# Minibinder variants against a lamiid pentatricopeptide repeat protein

The target is a pentatricopeptide repeat-containing protein from lamiids.

Target sequence: MNSWNAHPKCKRLDDANKVFELMEVKDVVSWNALVTGYSQIGRFDETLGLFERMREEEIELNVVTWSVVILGYVQRDLGYEALNIFKEMMLSRAEPNVITLVFVLSGCASIGALRQGKETHCYLFLCL

Starting binder: MDEERREELAERAQELKRLTLEMDPEAAERVARIALDAFRKMPSLDDVDDFIEVADIAMEEFEAIKRERERRRQ

Predicted starting complex, target first:
Amino acid sequence: MNSWNAHPKCKRLDDANKVFELMEVKDVVSWNALVTGYSQIGRFDETLGLFERMREEEIELNVVTWSVVILGYVQRDLGYEALNIFKEMMLSRAEPNVITLVFVLSGCASIGALRQGKETHCYLFLCL
Amino acid sequence: MDEERREELAERAQELKRLTLEMDPEAAERVARIALDAFRKMPSLDDVDDFIEVADIAMEEFEAIKRERERRRQ
Repeated sequence: MNSWNAHPKCKRLDDANKVFELMEVKDVVSWNALVTGYSQIGRFDETLGLFERMREEEIELNVVTWSVVILGYVQRDLGYEALNIFKEMMLSRAEPNVITLVFVLSGCASIGALRQGKETHCYLFLCL
Repeated sequence: MDEERREELAERAQELKRLTLEMDPEAAERVARIALDAFRKMPSLDDVDDFIEVADIAMEEFEAIKRERERRRQ
């Protein structure tokens, strides 16, 4: 168990993740709970890692999972990345709700300001 | 040009965010559905003018809902 995080919820979530990894059958509820949990405590790298695994394993992503990933990119001023996730969501069967739409619109509004004062990371998604 | 348009989008996004606090679940669902329909009709999702249009459509739908509810009062 890695417990380098002092935050109590980080320990419980890491313990839950260890149990999750040992499960032979990982159900959709467990996937989404971990993604949401890591998002809530600000561990976006773990959130993204789980999100990408869900996509690779063709796990059905619910509106909450899509939206927390979109929000995570928006909060990091990564509007192009947030928009890419929204485009994928639009191609899926998940239906964005009004909160998802606010997140997307907010992220798109900030793209230009990020390009003016930020590194070129925002442009990299255009190279797909 | 793009900076002015992005500022307009930011203003609309902030206003829509404020309006979501007034939406009950039925209103939120209607607003989300019409906005999503608008997104799906757009040829690409990379033009700030399209996002401004979606925001305006969403806000206009909520205003229409409010007008409908006012007409129903006794």

All structures and binding effects described here are computational predictions, not measurements.

## Helices 1 and 2 and the loop beyond

The first variant is A10E + R33E. In the starting binder, A10 on helix 1 grazes target A109, and R33 on helix 2 forms a salt bridge with target E95. The pair is predicted to destabilize the complex greatly, leaving no reliable binding pose. Reversing the charge facing E95 could turn attraction into repulsion, though either replacement may be responsible.

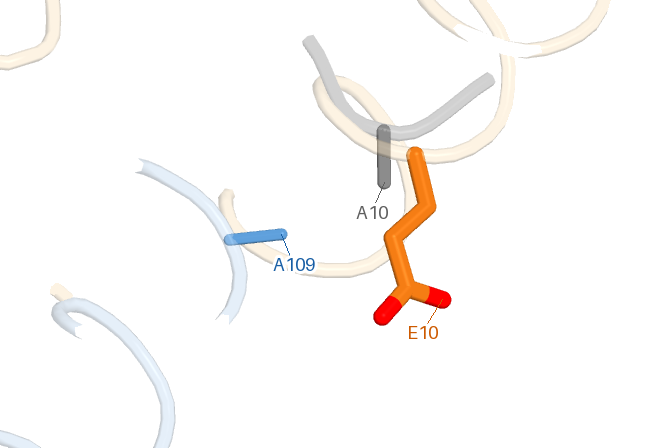
A10E beside target A109, with the old side chain gray, the new one orange and target residues blue. Dashes in these pictures mark polar contacts in a single prediction; the text follows the consensus of the predictions, so the two can differ.

R40V + L45F changes R40 on helix 2, which brushes target M90, and loop residue L45, which rests against target K87. A large destabilization is predicted, and the binder's placement becomes uncertain. Valine suits helices poorly, and phenylalanine may crowd the loop's contact.

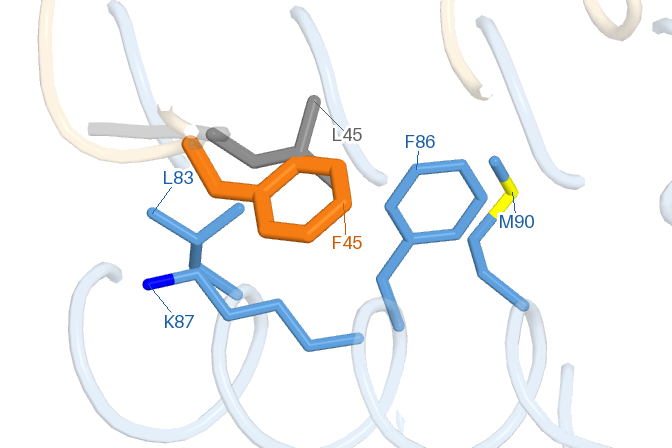
L45F overlaid on the baseline pose, with target L83, F86, K87 and M90.

In K17M + R40S, the helix 1 lysine lying against target V102 is replaced along with R40. This variant is also predicted to be far less stable in complex, with no dependable pose. Both replacements remove a positive charge, but their effects cannot be separated.

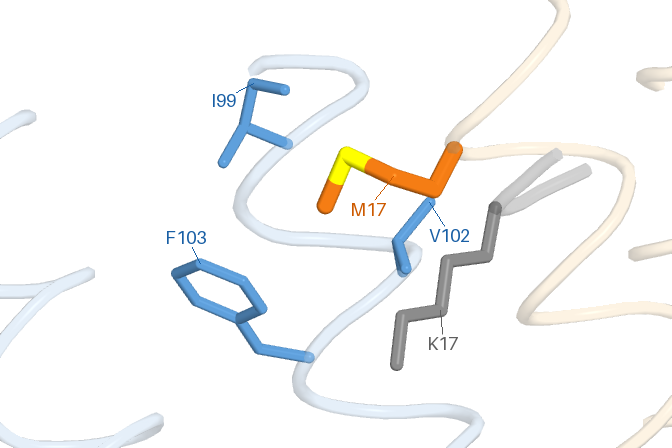
K17M near target I99, V102 and F103.

E3W + L36M replaces E3 on helix 1, which has no lasting target contact, and L36 on helix 2, which sits against target M90 and P96. The combination is predicted to stabilize the complex and becomes the baseline. M36 keeps those neighbors and adds target F86, while W3 only skims target Q116. Binder A28 gains packing on target V98 as A32 loses it. Flexible, unbranched methionine plausibly reaches further into the hydrophobic patch, although W3 may contribute.

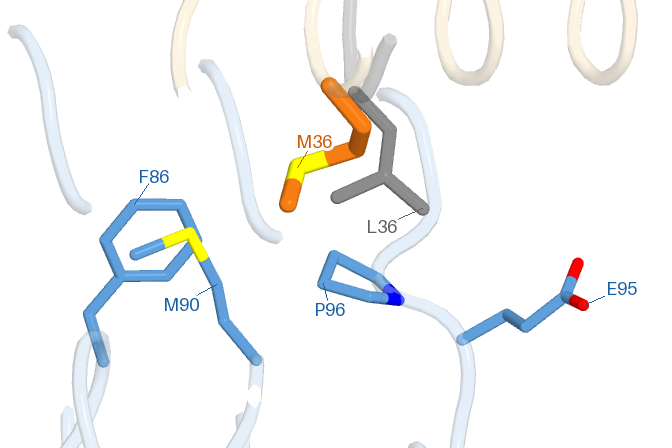
L36M among target F86, M90, E95 and P96.

L9M + F39M alters two hydrophobic contacts: L9 on helix 1 meets target L105, C108 and A109, and F39 on helix 2 meets target F86, M90 and L101. The prediction is a much less stable complex without a settled pose. Methionine preserves the greasy character, so shape or added flexibility may be at issue.

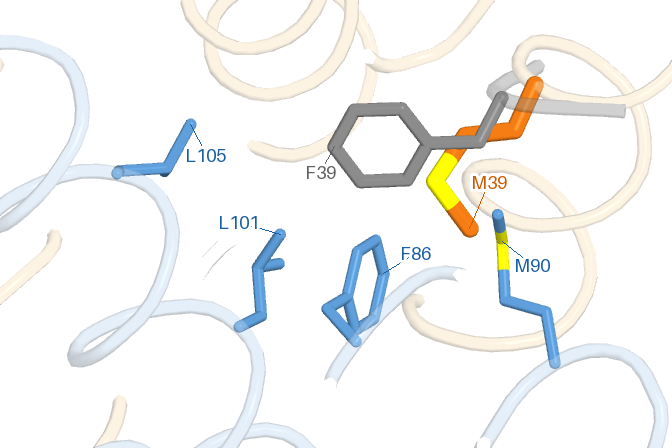
F39M superimposed on the baseline pose, with target F86, M90, L101 and L105.

K17Q + F39L revisits K17, against target V102, and F39, in the same hydrophobic patch. Predicted stability improves, and both replacements join W3 and M36 in the baseline. Q17 still touches V102, whereas L39 keeps only F86. Packing of binder A28 on target V98 and binder A35 on target L101 also disappears. These thinner contacts do not explain the gain, and neither replacement can be credited alone.

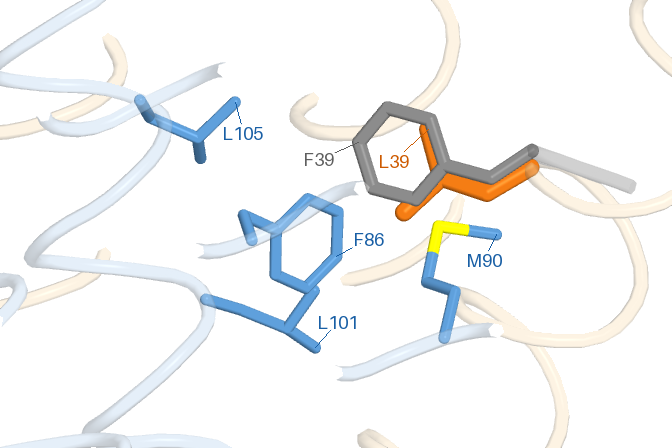
F39L with target F86, M90, L101 and L105.

## Side chains facing target L101, L105 and A109

L9W + M36F puts aromatic rings in place of L9, on target L105, C108 and A109, and M36, which now lies against target F86, M90, P96 and L101. The complex is predicted to be strongly destabilized, and no trustworthy pose emerges. Rigid rings may not fit where the aliphatic chains do.

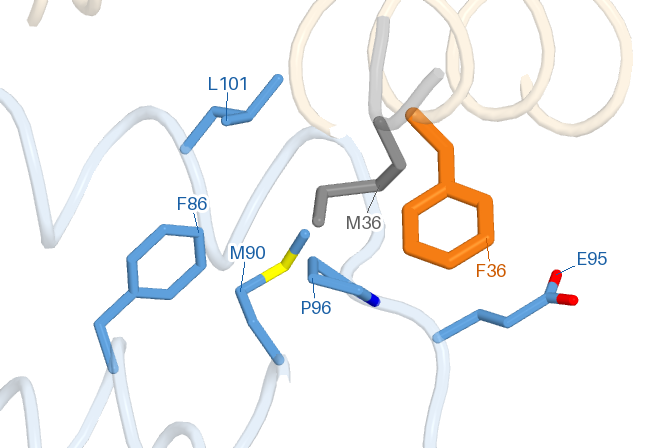
M36F amid target F86, M90, E95, P96 and L101.

A13I + A28F enlarges two alanines: A13 on helix 1, which presses on target L105, and A28 on helix 2, at the edge of target V98. Predicted stability drops sharply, with the binding geometry unresolved. An alanine already touching the target suggests a close approach with little room for isoleucine, though F28 could also interfere.

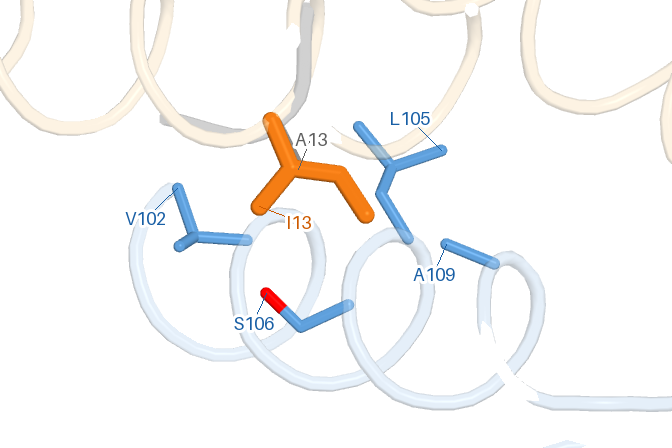
A13I laid over the baseline pose, with target V102, L105, S106 and A109.

L9F + A10V changes neighbors on helix 1, L9 in its patch around target L105 and A10 lightly touching target A109. Together they are predicted to destabilize the complex severely, and the binder finds no clear placement. Extra bulk here may hold the helix away from the target.

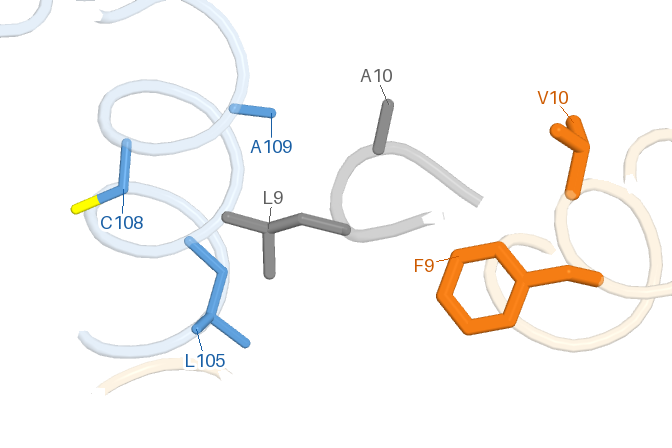
L9F and A10V overlaid on the baseline pose, with target L105, C108 and A109.

## The rim and the helix 2 face

R6K + V31I makes two conservative replacements. R6 on helix 1 lies along target A109 and I111, and V31 on helix 2 just reaches target V98. The predicted result is a large destabilization. K6 only grazes target A109, I111 and G112, I31 remains marginal at V98, and binder D46 loses its salt bridge to target K87. Lysine keeps the charge, so arginine's reach and flat guanidinium group may be what matters.

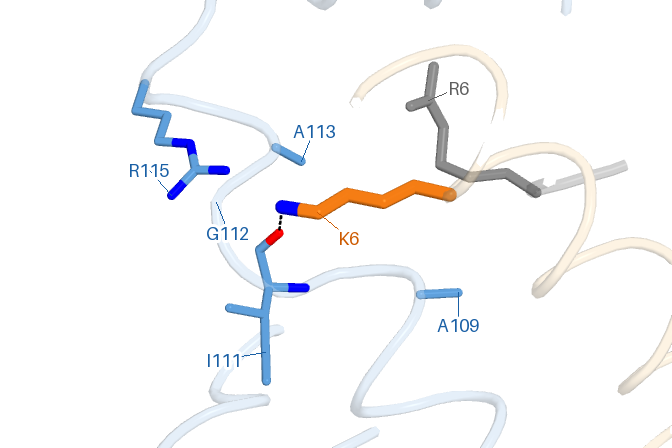
R6K near target A109, I111, G112, A113 and R115.

A35I + R40L replaces A35, in slight contact with target L101, and R40, which in this baseline forms a salt bridge with target E95. Much of the complex's predicted stability is lost. I35 packs against L101, L40 against target M90, and binder V31 against target V98. However, the salt bridge is gone, binder M36 leaves target F86, and binder L45 leaves M90. The new hydrophobic contacts seem to come at the expense of more useful ones.

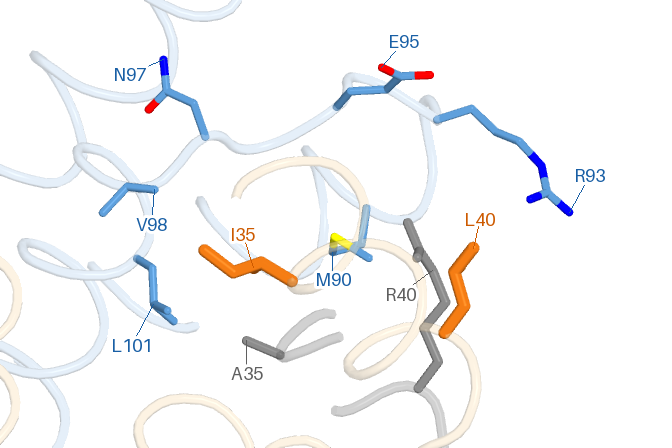
R40L and A35I with target M90, R93, E95, N97, V98 and L101.

L16I + M36K changes L16, the helix 1 leucine on target V102, and M36, in the patch around target M90. This pair is predicted to destabilize the complex heavily. I16 retains V102, but K36 trades the hydrophobic patch for packing and a salt bridge with target E95. Binder F51 gains target V104, while binder T20 loses target I99 and binder M23 loses target V98. The new ion pair probably cannot repay the abandoned nonpolar packing.

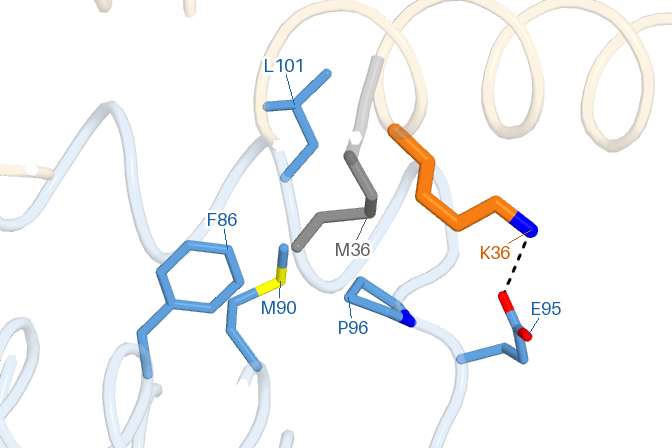
M36K with target F86, M90, E95, P96 and L101.

## Contacts along the target's helix from V98 to A109

R6H + L16Q replaces R6, against target A109 and I111, and L16, against target V102. A far less stable complex is predicted, with no convincing pose. Histidine lacks arginine's reach, and glutamine brings a polar amide to a nonpolar contact; either could be costly.

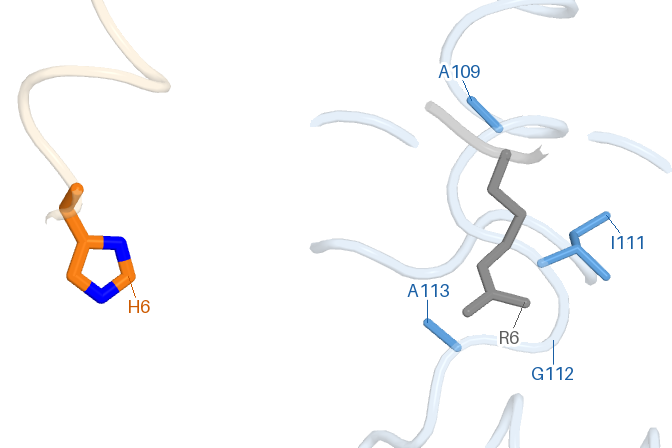
R6H superimposed on the baseline pose, with target A109, I111, G112 and A113.

L9F + A35V again changes the leucine on target L105, C108 and A109, this time with the alanine bordering target L101. Predicted destabilization is large, and the pose is undetermined. Methionine, tryptophan and phenylalanine at position 9 all accompany such losses, suggesting a preference for leucine's shape, though none is tested alone.

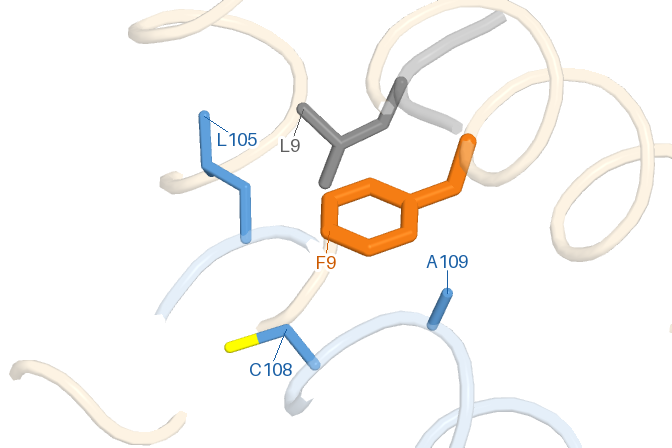
L9F beside target L105, C108 and A109.

M23Y + A32R replaces loop residue M23, on target V98, and helix 2 residue A32, which in this baseline sits against target N97 and V98. The complex is predicted to lose stability steeply and has no well-defined pose. A long, charged arginine may not fit the narrow gap that alanine fills, and tyrosine could crowd V98.

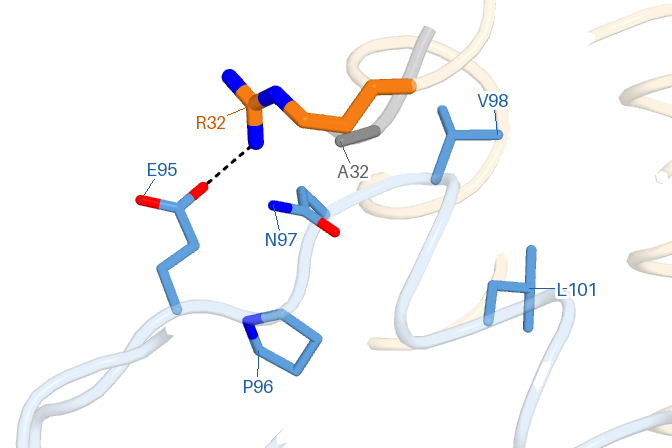
A32R near target E95, P96, N97, V98 and L101.

M36E + F51S changes M36, on target F86, M90, P96 and L101, and F51 on helix 3, which covers target L83, L105 and C108. The variant is predicted to destabilize the complex greatly, with no credible pose remaining. Glutamate would place a negative charge in a hydrophobic patch near target E95, and serine would leave the ring's space largely empty.

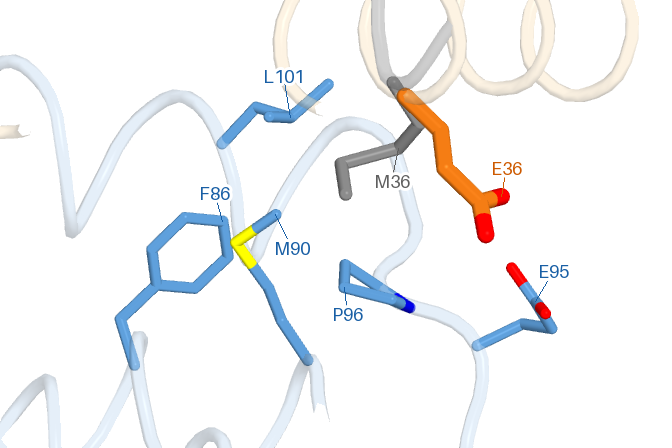
M36E laid over the baseline pose, with target F86, M90, E95, P96 and L101.

## The interface as a whole

The best design carries E3W + K17Q + L36M + F39L. It is predicted to form a far more stable complex than the starting binder, with a confidently modelled interface.

Final binder: MDWERREELAERAQELQRLTLEMDPEAAERVARIAMDALRKMPSLDDVDDFIEVADIAMEEFEAIKRERERRRQ

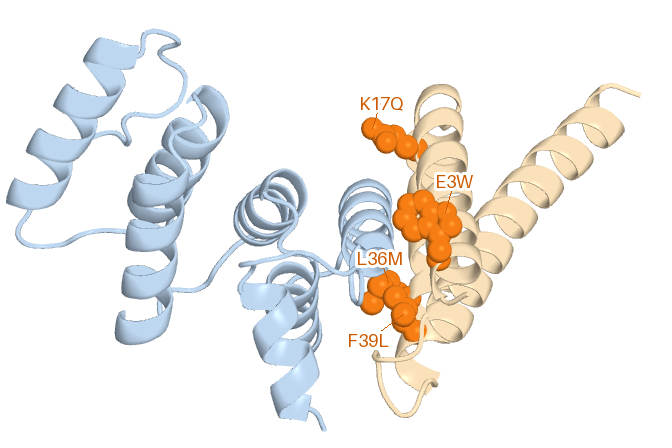
The whole final complex, with the target pale blue, the binder pale orange and side chains that differ from the start as orange spheres.

Every variant pairs two replacements, so preferences at single positions are inferences. The predictions favor a closely fitted, mostly hydrophobic face. Binder L9, small A13 and aromatic F51 surround target L105, while L16 and Q17 cover target V102. Binder T20, M23 and small A32 gather around target V98. Flexible, nonpolar M36 spans target F86, M90, P96 and L101, with the leucines at 39 and 45 also on F86.

At the rim, the predictions favor binder R6 along target A109 and I111, and salt bridges from binder R40 to target E95 and binder D46 to target K87. They disfavor aromatic rings at binder positions 9 and 36, charge at 36, polar side chains at 16 and 51, enlarged alanines at 10, 13, 28, 32 and 35, and loss of the arginines at 6 and 40.